Editing a nanobody against Shewanella TonB

The target was the energy transducer TonB from Shewanella, possibly just one domain of it. The site lay mainly along an exposed β-strand, with nearby aromatic side chains. Every structure and binding outcome here was computed, and none was measured.

Target sequence: MSREGWVNVEETVNEQGFVSHVEVLGSKGGKQFETETVKAVSKWRYAPKFVDGKPVSAKTWSKISFTL

Starting nanobody (VHH): QVQLVESGGGVVQPGRSLRLSCAASGSTSNIDVEGWYRQAPGKQRELVASIIVGSGSTNYADSVKGRFTISRDNSKNTMYLQMNSLKPEDTAVYYCYAEHLLYKVPGFKITRLYWGQGTQVTVSS

Modelled complex:
């Protein structure tokens, strides 16, 4: 089934650069898109954020868009 | 990354105008979309207006159409929100945001969202 939509997520990125939590802030295209997006984003890696030379947990935001 | 700094908020009487500015700095060459969200106390953050950086195409929430105008000065990496005929229900913290393109193939796009720290707009007599 061809669909289009998007998912906005807030990700918590821990001090090691791993995604420790994903919250869906909004979406279009149905719950299945949300579920698959959360699963994929949970596997992402980031460079850690540093404050005063020390790695810290931080929030980041992404939008994942699909078209037919 | 991208840093966004809002300015222009304040307290005004109903029917008056304010102009918000959002200056973008950092790695700005791949910003695809910019816009404004707002959040009133006890409510979720809602889209107010957006602009596609390349084409200039705009989109507005129904509640602000005809009163608010978004625009962008590409040479300054600065976006504006002209807010006319302000009403008490426009009271909120206004956040600028940007969508920075990370990855694009046919049928699929990922952007990173960046947010400003917000500027308070209060419409009150």
């Amino acid at each position: 089934m061809s669909r289009e939509g998007w998912v906005n997520v807030e990700e918590t990125v821990n001090e090691q650069g791993f995604v420790s939590h994903v919250e869906v802030l909004g979406s279009k295209g149905g719950k299945q898109f949300e579920t698959e997006t959360v699963k994929a984003v949970s596997k992402w890696r980031y460079a850690p954020k540093f404050v005063d030379g020390k790695p810290v947990s931080a929030k980041t935001w992404s939008k994942i868009s699909f078209t037919l | 990354q991208v840093q966004l700094v809002e300015s222009g908020g304040g307290v005004v009487q109903p029917g008056r105008s304010l102009r918000l500015s959002c200056a973008a700095s950092g790695s700005t060459s791949n910003i695809d979309v910019e816009g404004w969200y707002r959040q009133a106390p006890g409510k979720q953050r809602e889209l107010v207006a957006s602009i596609i950086v390349g084409s200039g195409s705009t989109n507005y929430a129904d509640s602000v159409k005809g009163r608010f105008t978004i625009s962008r000065d590409n040479s300054k990496n600065t976006m504006y929100l002209q807010m006319n005929s302000l009403k008490p229900e426009d009271t909120a913290v206004y956040y600028c945001y940007a969508e920075h393109l990370l990855y694009k193939v046919p049928g699929f796009k990922i952007t990173r969202l960046y947010w400003g720290q917000g500027t308070q707009v209060t419409v009150s007599s």

Numbering ran sequentially along each chain, with no antibody scheme. The binder's CDR3 lay alongside the target strand, with backbone hydrogen bonds from binder G107, K109, T111 and L113 to target T67, S65, K63 and W61, respectively. Between these, binder F108 rested on target I64 and F66, I110 on W44, and R112 hydrogen-bonded to Y46, T60, W61 and S62. Binder E99 formed a salt bridge with target K63, and framework W115 leaned on target W61.

The first trial was T111W+L113F. Its predicted effect on the binder's hold was a much looser grip. Both positions had paired with the target backbone, and L113 had also nestled against target N8, W61, S62 and K63. The variant had no reliable pose, perhaps because the rings crowded the strand.

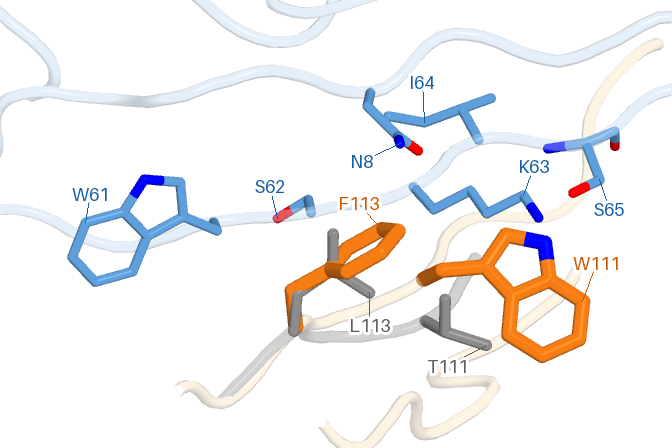
T111W+L113F overlaid on the earlier pose near target W61 to S65, with old side chains gray, new ones orange and target residues blue. Throughout, dashed lines are the polar contacts of just the one model drawn; the text counts only contacts that most of the models share.

In simulations, G107A+L113Y was predicted to bind less favorably than the starting design. Binder G107 had hydrogen-bonded to target T67, but the variant could not be placed with confidence. Either lost glycine flexibility or another ring at 113 could have been responsible.

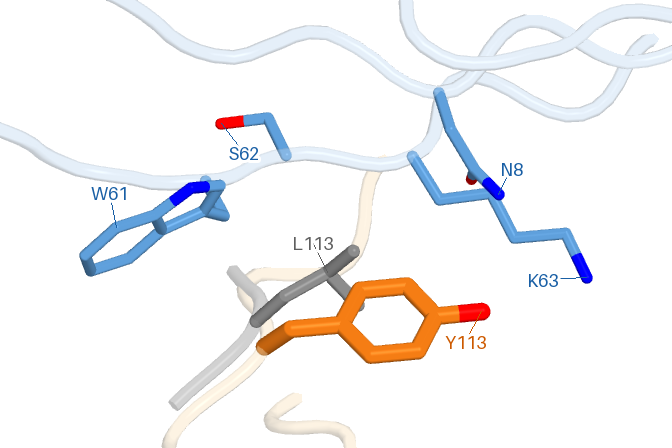
L113Y beside target N8, W61, S62 and K63.

Once I52S was introduced, the predicted interaction strengthened. This CDR2 position made no steady target contact as isoleucine or serine, so the contacts did not explain the gain. The variant became the best design so far.

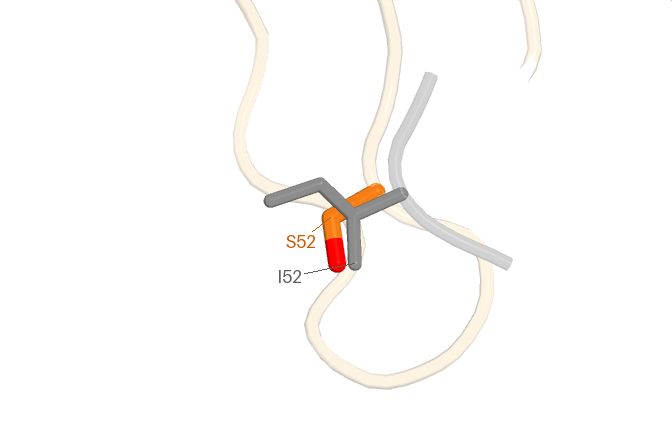
I52S, with no target residue close enough to draw.

G107F+F108E likely made a far looser binder than the best design so far, as modelled. No dependable pose emerged. Binder F108 had covered target I64 and F66, a hydrophobic patch probably ill suited to a carboxylate, though the bulk added at 107 may also have mattered.

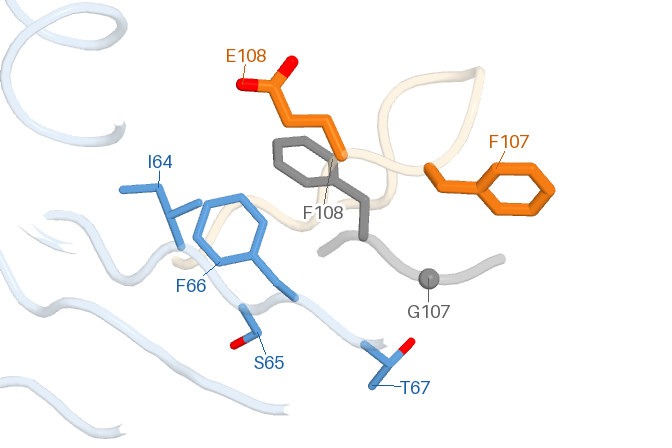
G107F+F108E overlaid on the earlier pose near target I64, S65, F66 and T67.

Applied to the best design so far, I110A disfavored predicted binding. Isoleucine had sat against target W44 and I64, whereas alanine only grazed them and K63. Binder T111 gained a hydrogen bond to the target K63 backbone, but this apparently could not make up for the lost hydrophobic packing.

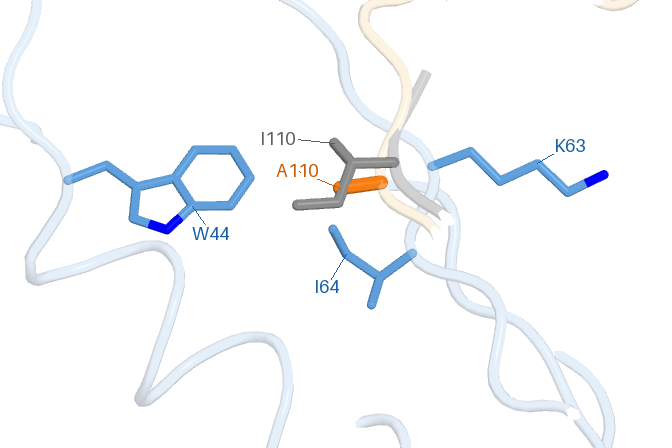
I110A beside target W44, K63 and I64.

The next edits were E99M+G107D, and the modelled hold became much looser. Methionine could not replace the salt bridge from binder E99 to target K63, and aspartate put a charge where glycine had met target T67. With no trustworthy pose, the cause remained open.

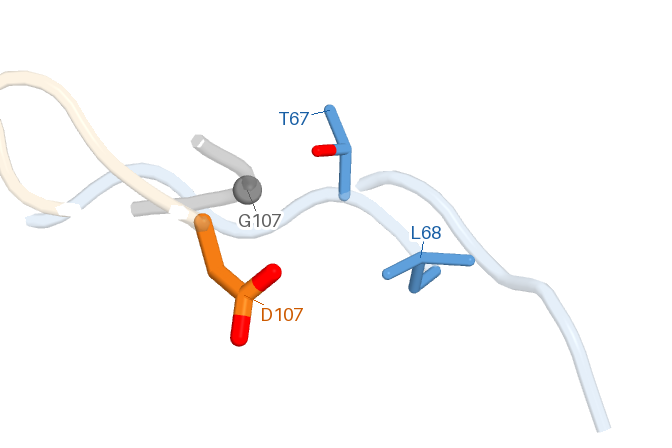
G107D overlaid on the earlier pose near target T67 and L68.

The K109I+L113N variant was computed to bind far less favorably. Binder K109 had paired with the backbone of target S65, and L113 had lain against target W61, S62 and K63. The new pose was uncertain. Polar asparagine plausibly suited that surface poorly, although its effect was not isolated.

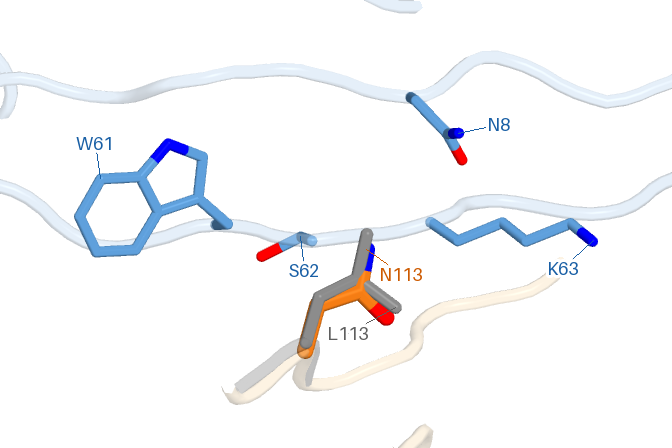
L113N overlaid on the earlier pose near target N8, W61, S62 and K63.

With F108Y+T111I, the predicted interaction stayed about the same. Binder Y108 still met target F66 but no longer I64, while I111 kept the backbone bond to target K63 and added packing against it. A small loss and gain may have cancelled, and neither edit was kept.

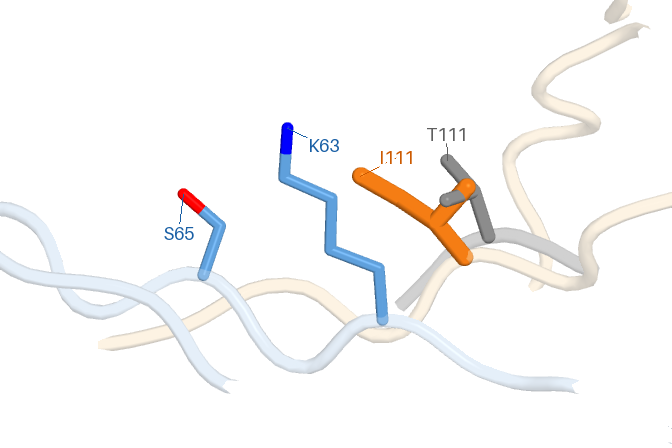
T111I beside target K63 and S65.

Y103L was expected to leave the binder neither tighter nor looser. Neither side chain at this CDR3 position touched the target steadily, and the loss of binder F108's contact with target I64 had little apparent cost. The I52S design remained the best design so far.

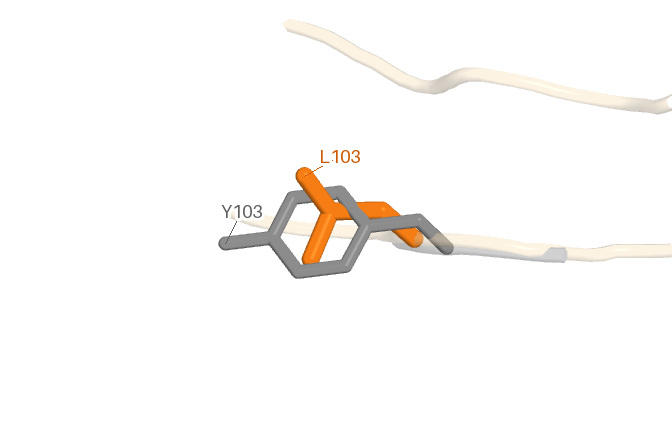
Y103L, with no target residue close enough to draw.

Applied together, K109Y+I110M strongly disfavored predicted binding. Yet binder Y109 kept the backbone bond to target S65 and added packing on S65 and T67, while M110 met target W44 and I64 as isoleucine had. These contacts did not account for the drop.

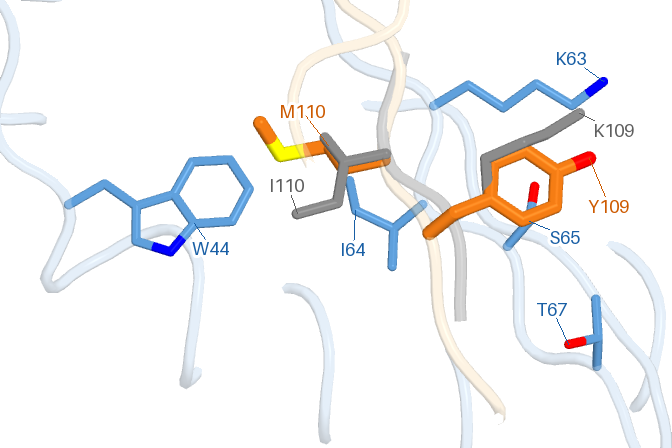
K109Y+I110M beside target W44, K63, I64, S65 and T67.

The following trial was R112I, and the computed hold was far looser. Arginine had lain against target Y46 and hydrogen-bonded to Y46, S62 and the W61 backbone. Isoleucine has neither that reach nor side-chain hydrogen-bond donors, which probably explained why this single edit left no convincing pose.

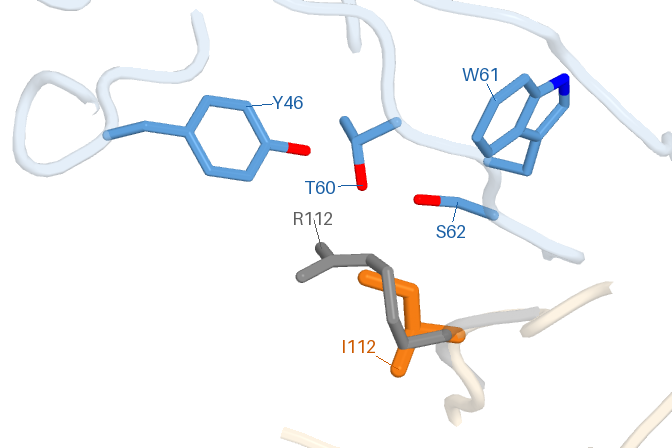
R112I overlaid on the earlier pose near target Y46, T60, W61 and S62.

In simulations, G107R+L113N was predicted to bind much less favorably than the best design so far. Both positions had paired with the target strand, at T67 and W61, and the variant found no reliable placement. Asparagine at 113 had now appeared in two losing pairs, but the long, charged arginine at 107 was also suspect.

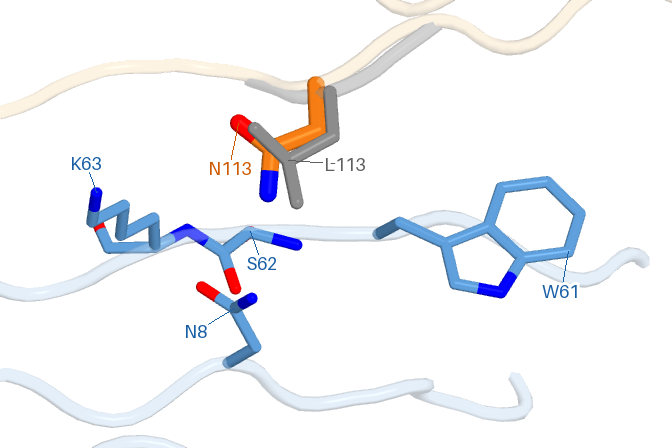
L113N overlaid on the earlier pose near target N8, W61, S62 and K63.

Once T111D+L113V was introduced, the predicted interaction strengthened. Both backbone bonds survived, and binder V113 still rested on target W61 and S62, though no longer on K63. Aspartate might have complemented the positive charge of target K63, but no salt bridge between them appeared, and valine's preference for strands might also have helped. Both edits joined I52S in the best design so far.

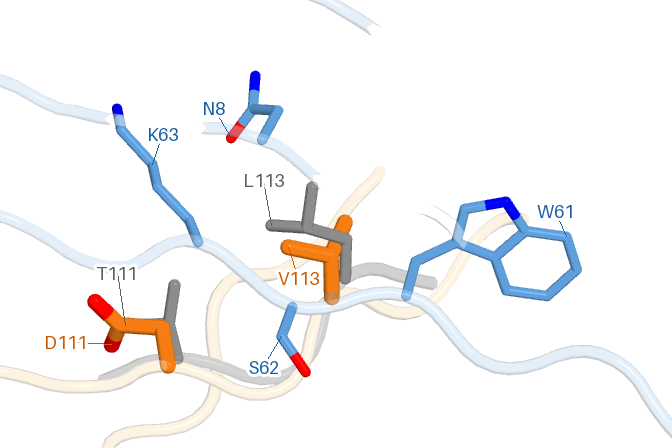
T111D+L113V beside target N8, W61, S62 and K63.

D111F+V113L was expected to make the binder about as tight as before. Both new side chains packed against target K63 and the backbone bonds held, while binder K109 lost its packing on target S65. Position 111 thus seemed to need neither a negative charge nor a small side chain. These edits were not carried forward.

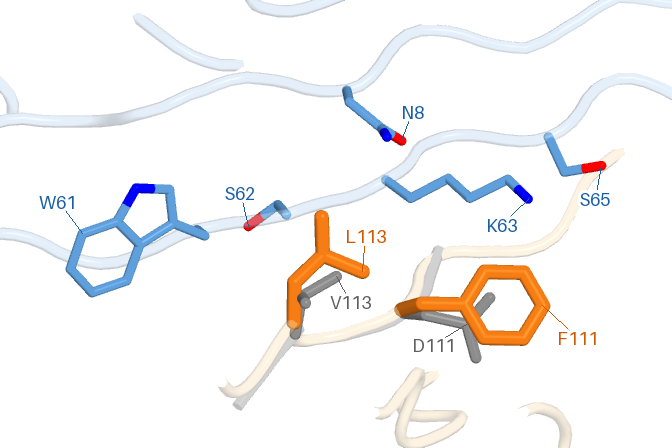
D111F+V113L beside target N8, W61, S62, K63 and S65.

Applied to the best design so far, Y103L+V113I favored predicted binding. Binder L103 again made no steady target contact. I113 kept valine's branched shape and contacts while also reaching target K63. Since Y103L alone had been neutral, isoleucine seemed the likelier cause, though that test had used an earlier background. This variant became the best design so far.

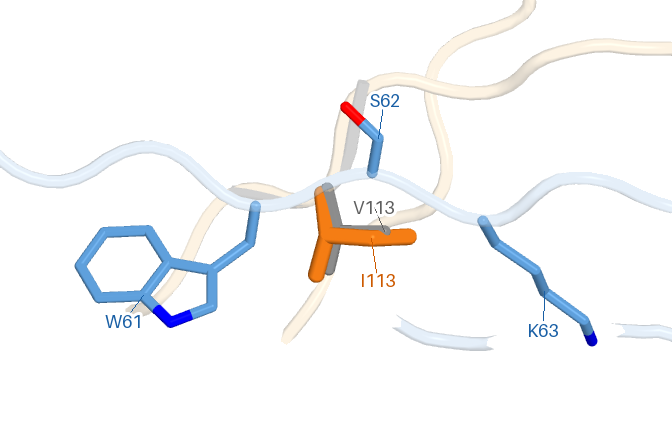
V113I beside target W61, S62 and K63.

Next came G107L+I110L, with a much looser predicted hold. Binder G107 had bonded to target T67 and I110 had rested on target W44, but the variant's pose was unresolved. Added bulk at 107 or shifted branching at 110 could have spoiled the fit.

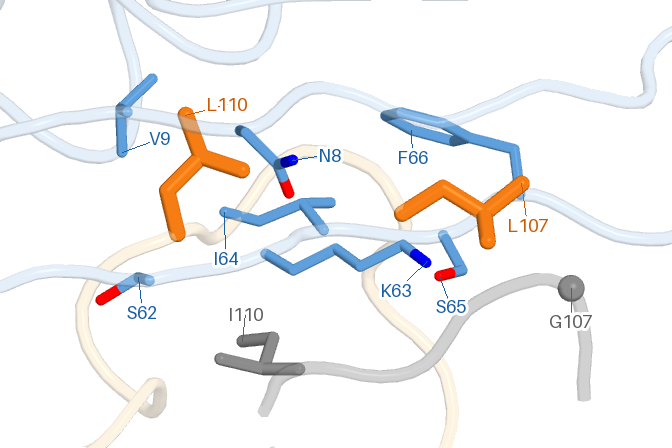
G107L+I110L overlaid on the earlier pose near target N8, V9 and S62 to F66.

The G107N+D111N variant was predicted to bind less favorably than the best design so far. The backbone bonds to target T67 and K63 both persisted, so the contacts offered no explanation. Losing glycine was a possible cause, as every variant replacing it had fared worse, though always alongside another edit.

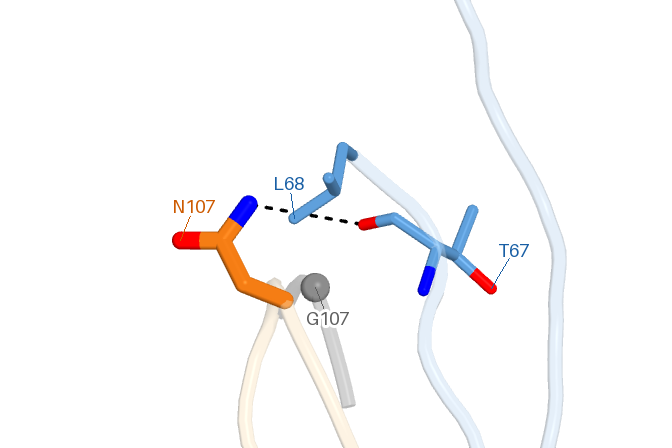
G107N beside target T67 and L68.

The best design overall carried I52S+Y103L+T111D+L113I, the last reached by way of valine. It was predicted to bind far better than the start, with a confidently modelled interface.

Final sequence: QVQLVESGGGVVQPGRSLRLSCAASGSTSNIDVEGWYRQAPGKQRELVASISVGSGSTNYADSVKGRFTISRDNSKNTMYLQMNSLKPEDTAVYYCYAEHLLLKVPGFKIDRIYWGQGTQVTVSS

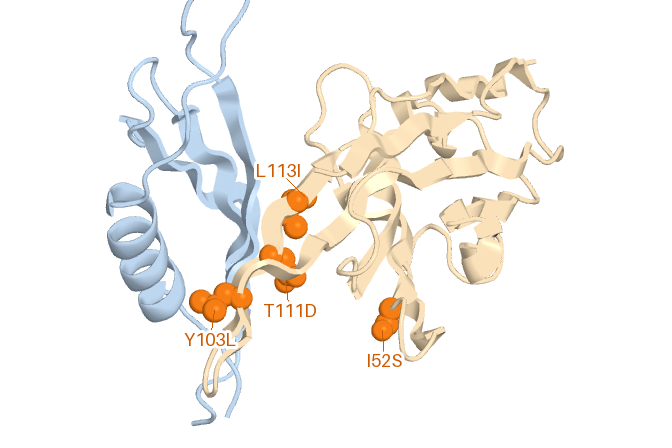
The final complex, with the target pale blue, the binder pale orange and side chains that differ from the start as orange spheres.

Overall, the predictions favored a CDR3 that paired as a strand with target W61 to T67 through the backbone of binder positions 107, 109, 111 and 113. The clearest side-chain preferences were arginine at 112, reaching target Y46 and W61, and isoleucine at 110, covering target W44. Shortening the first to isoleucine or the second to alanine was unfavorable even alone. Position 113 suited an aliphatic side chain against target W61, S62 and K63, with isoleucine in the best design, while variants with rings or asparagine there all lost. Position 111 was more permissive, accepting aspartate, isoleucine or phenylalanine.

On evidence from paired edits, the predictions also favored keeping binder G107, K109, an aromatic ring at 108 against target F66, and E99 opposite target K63. Binder W115 stayed on target W61 but was never varied. Serine at binder position 52 improved predicted binding without any steady contact with the target.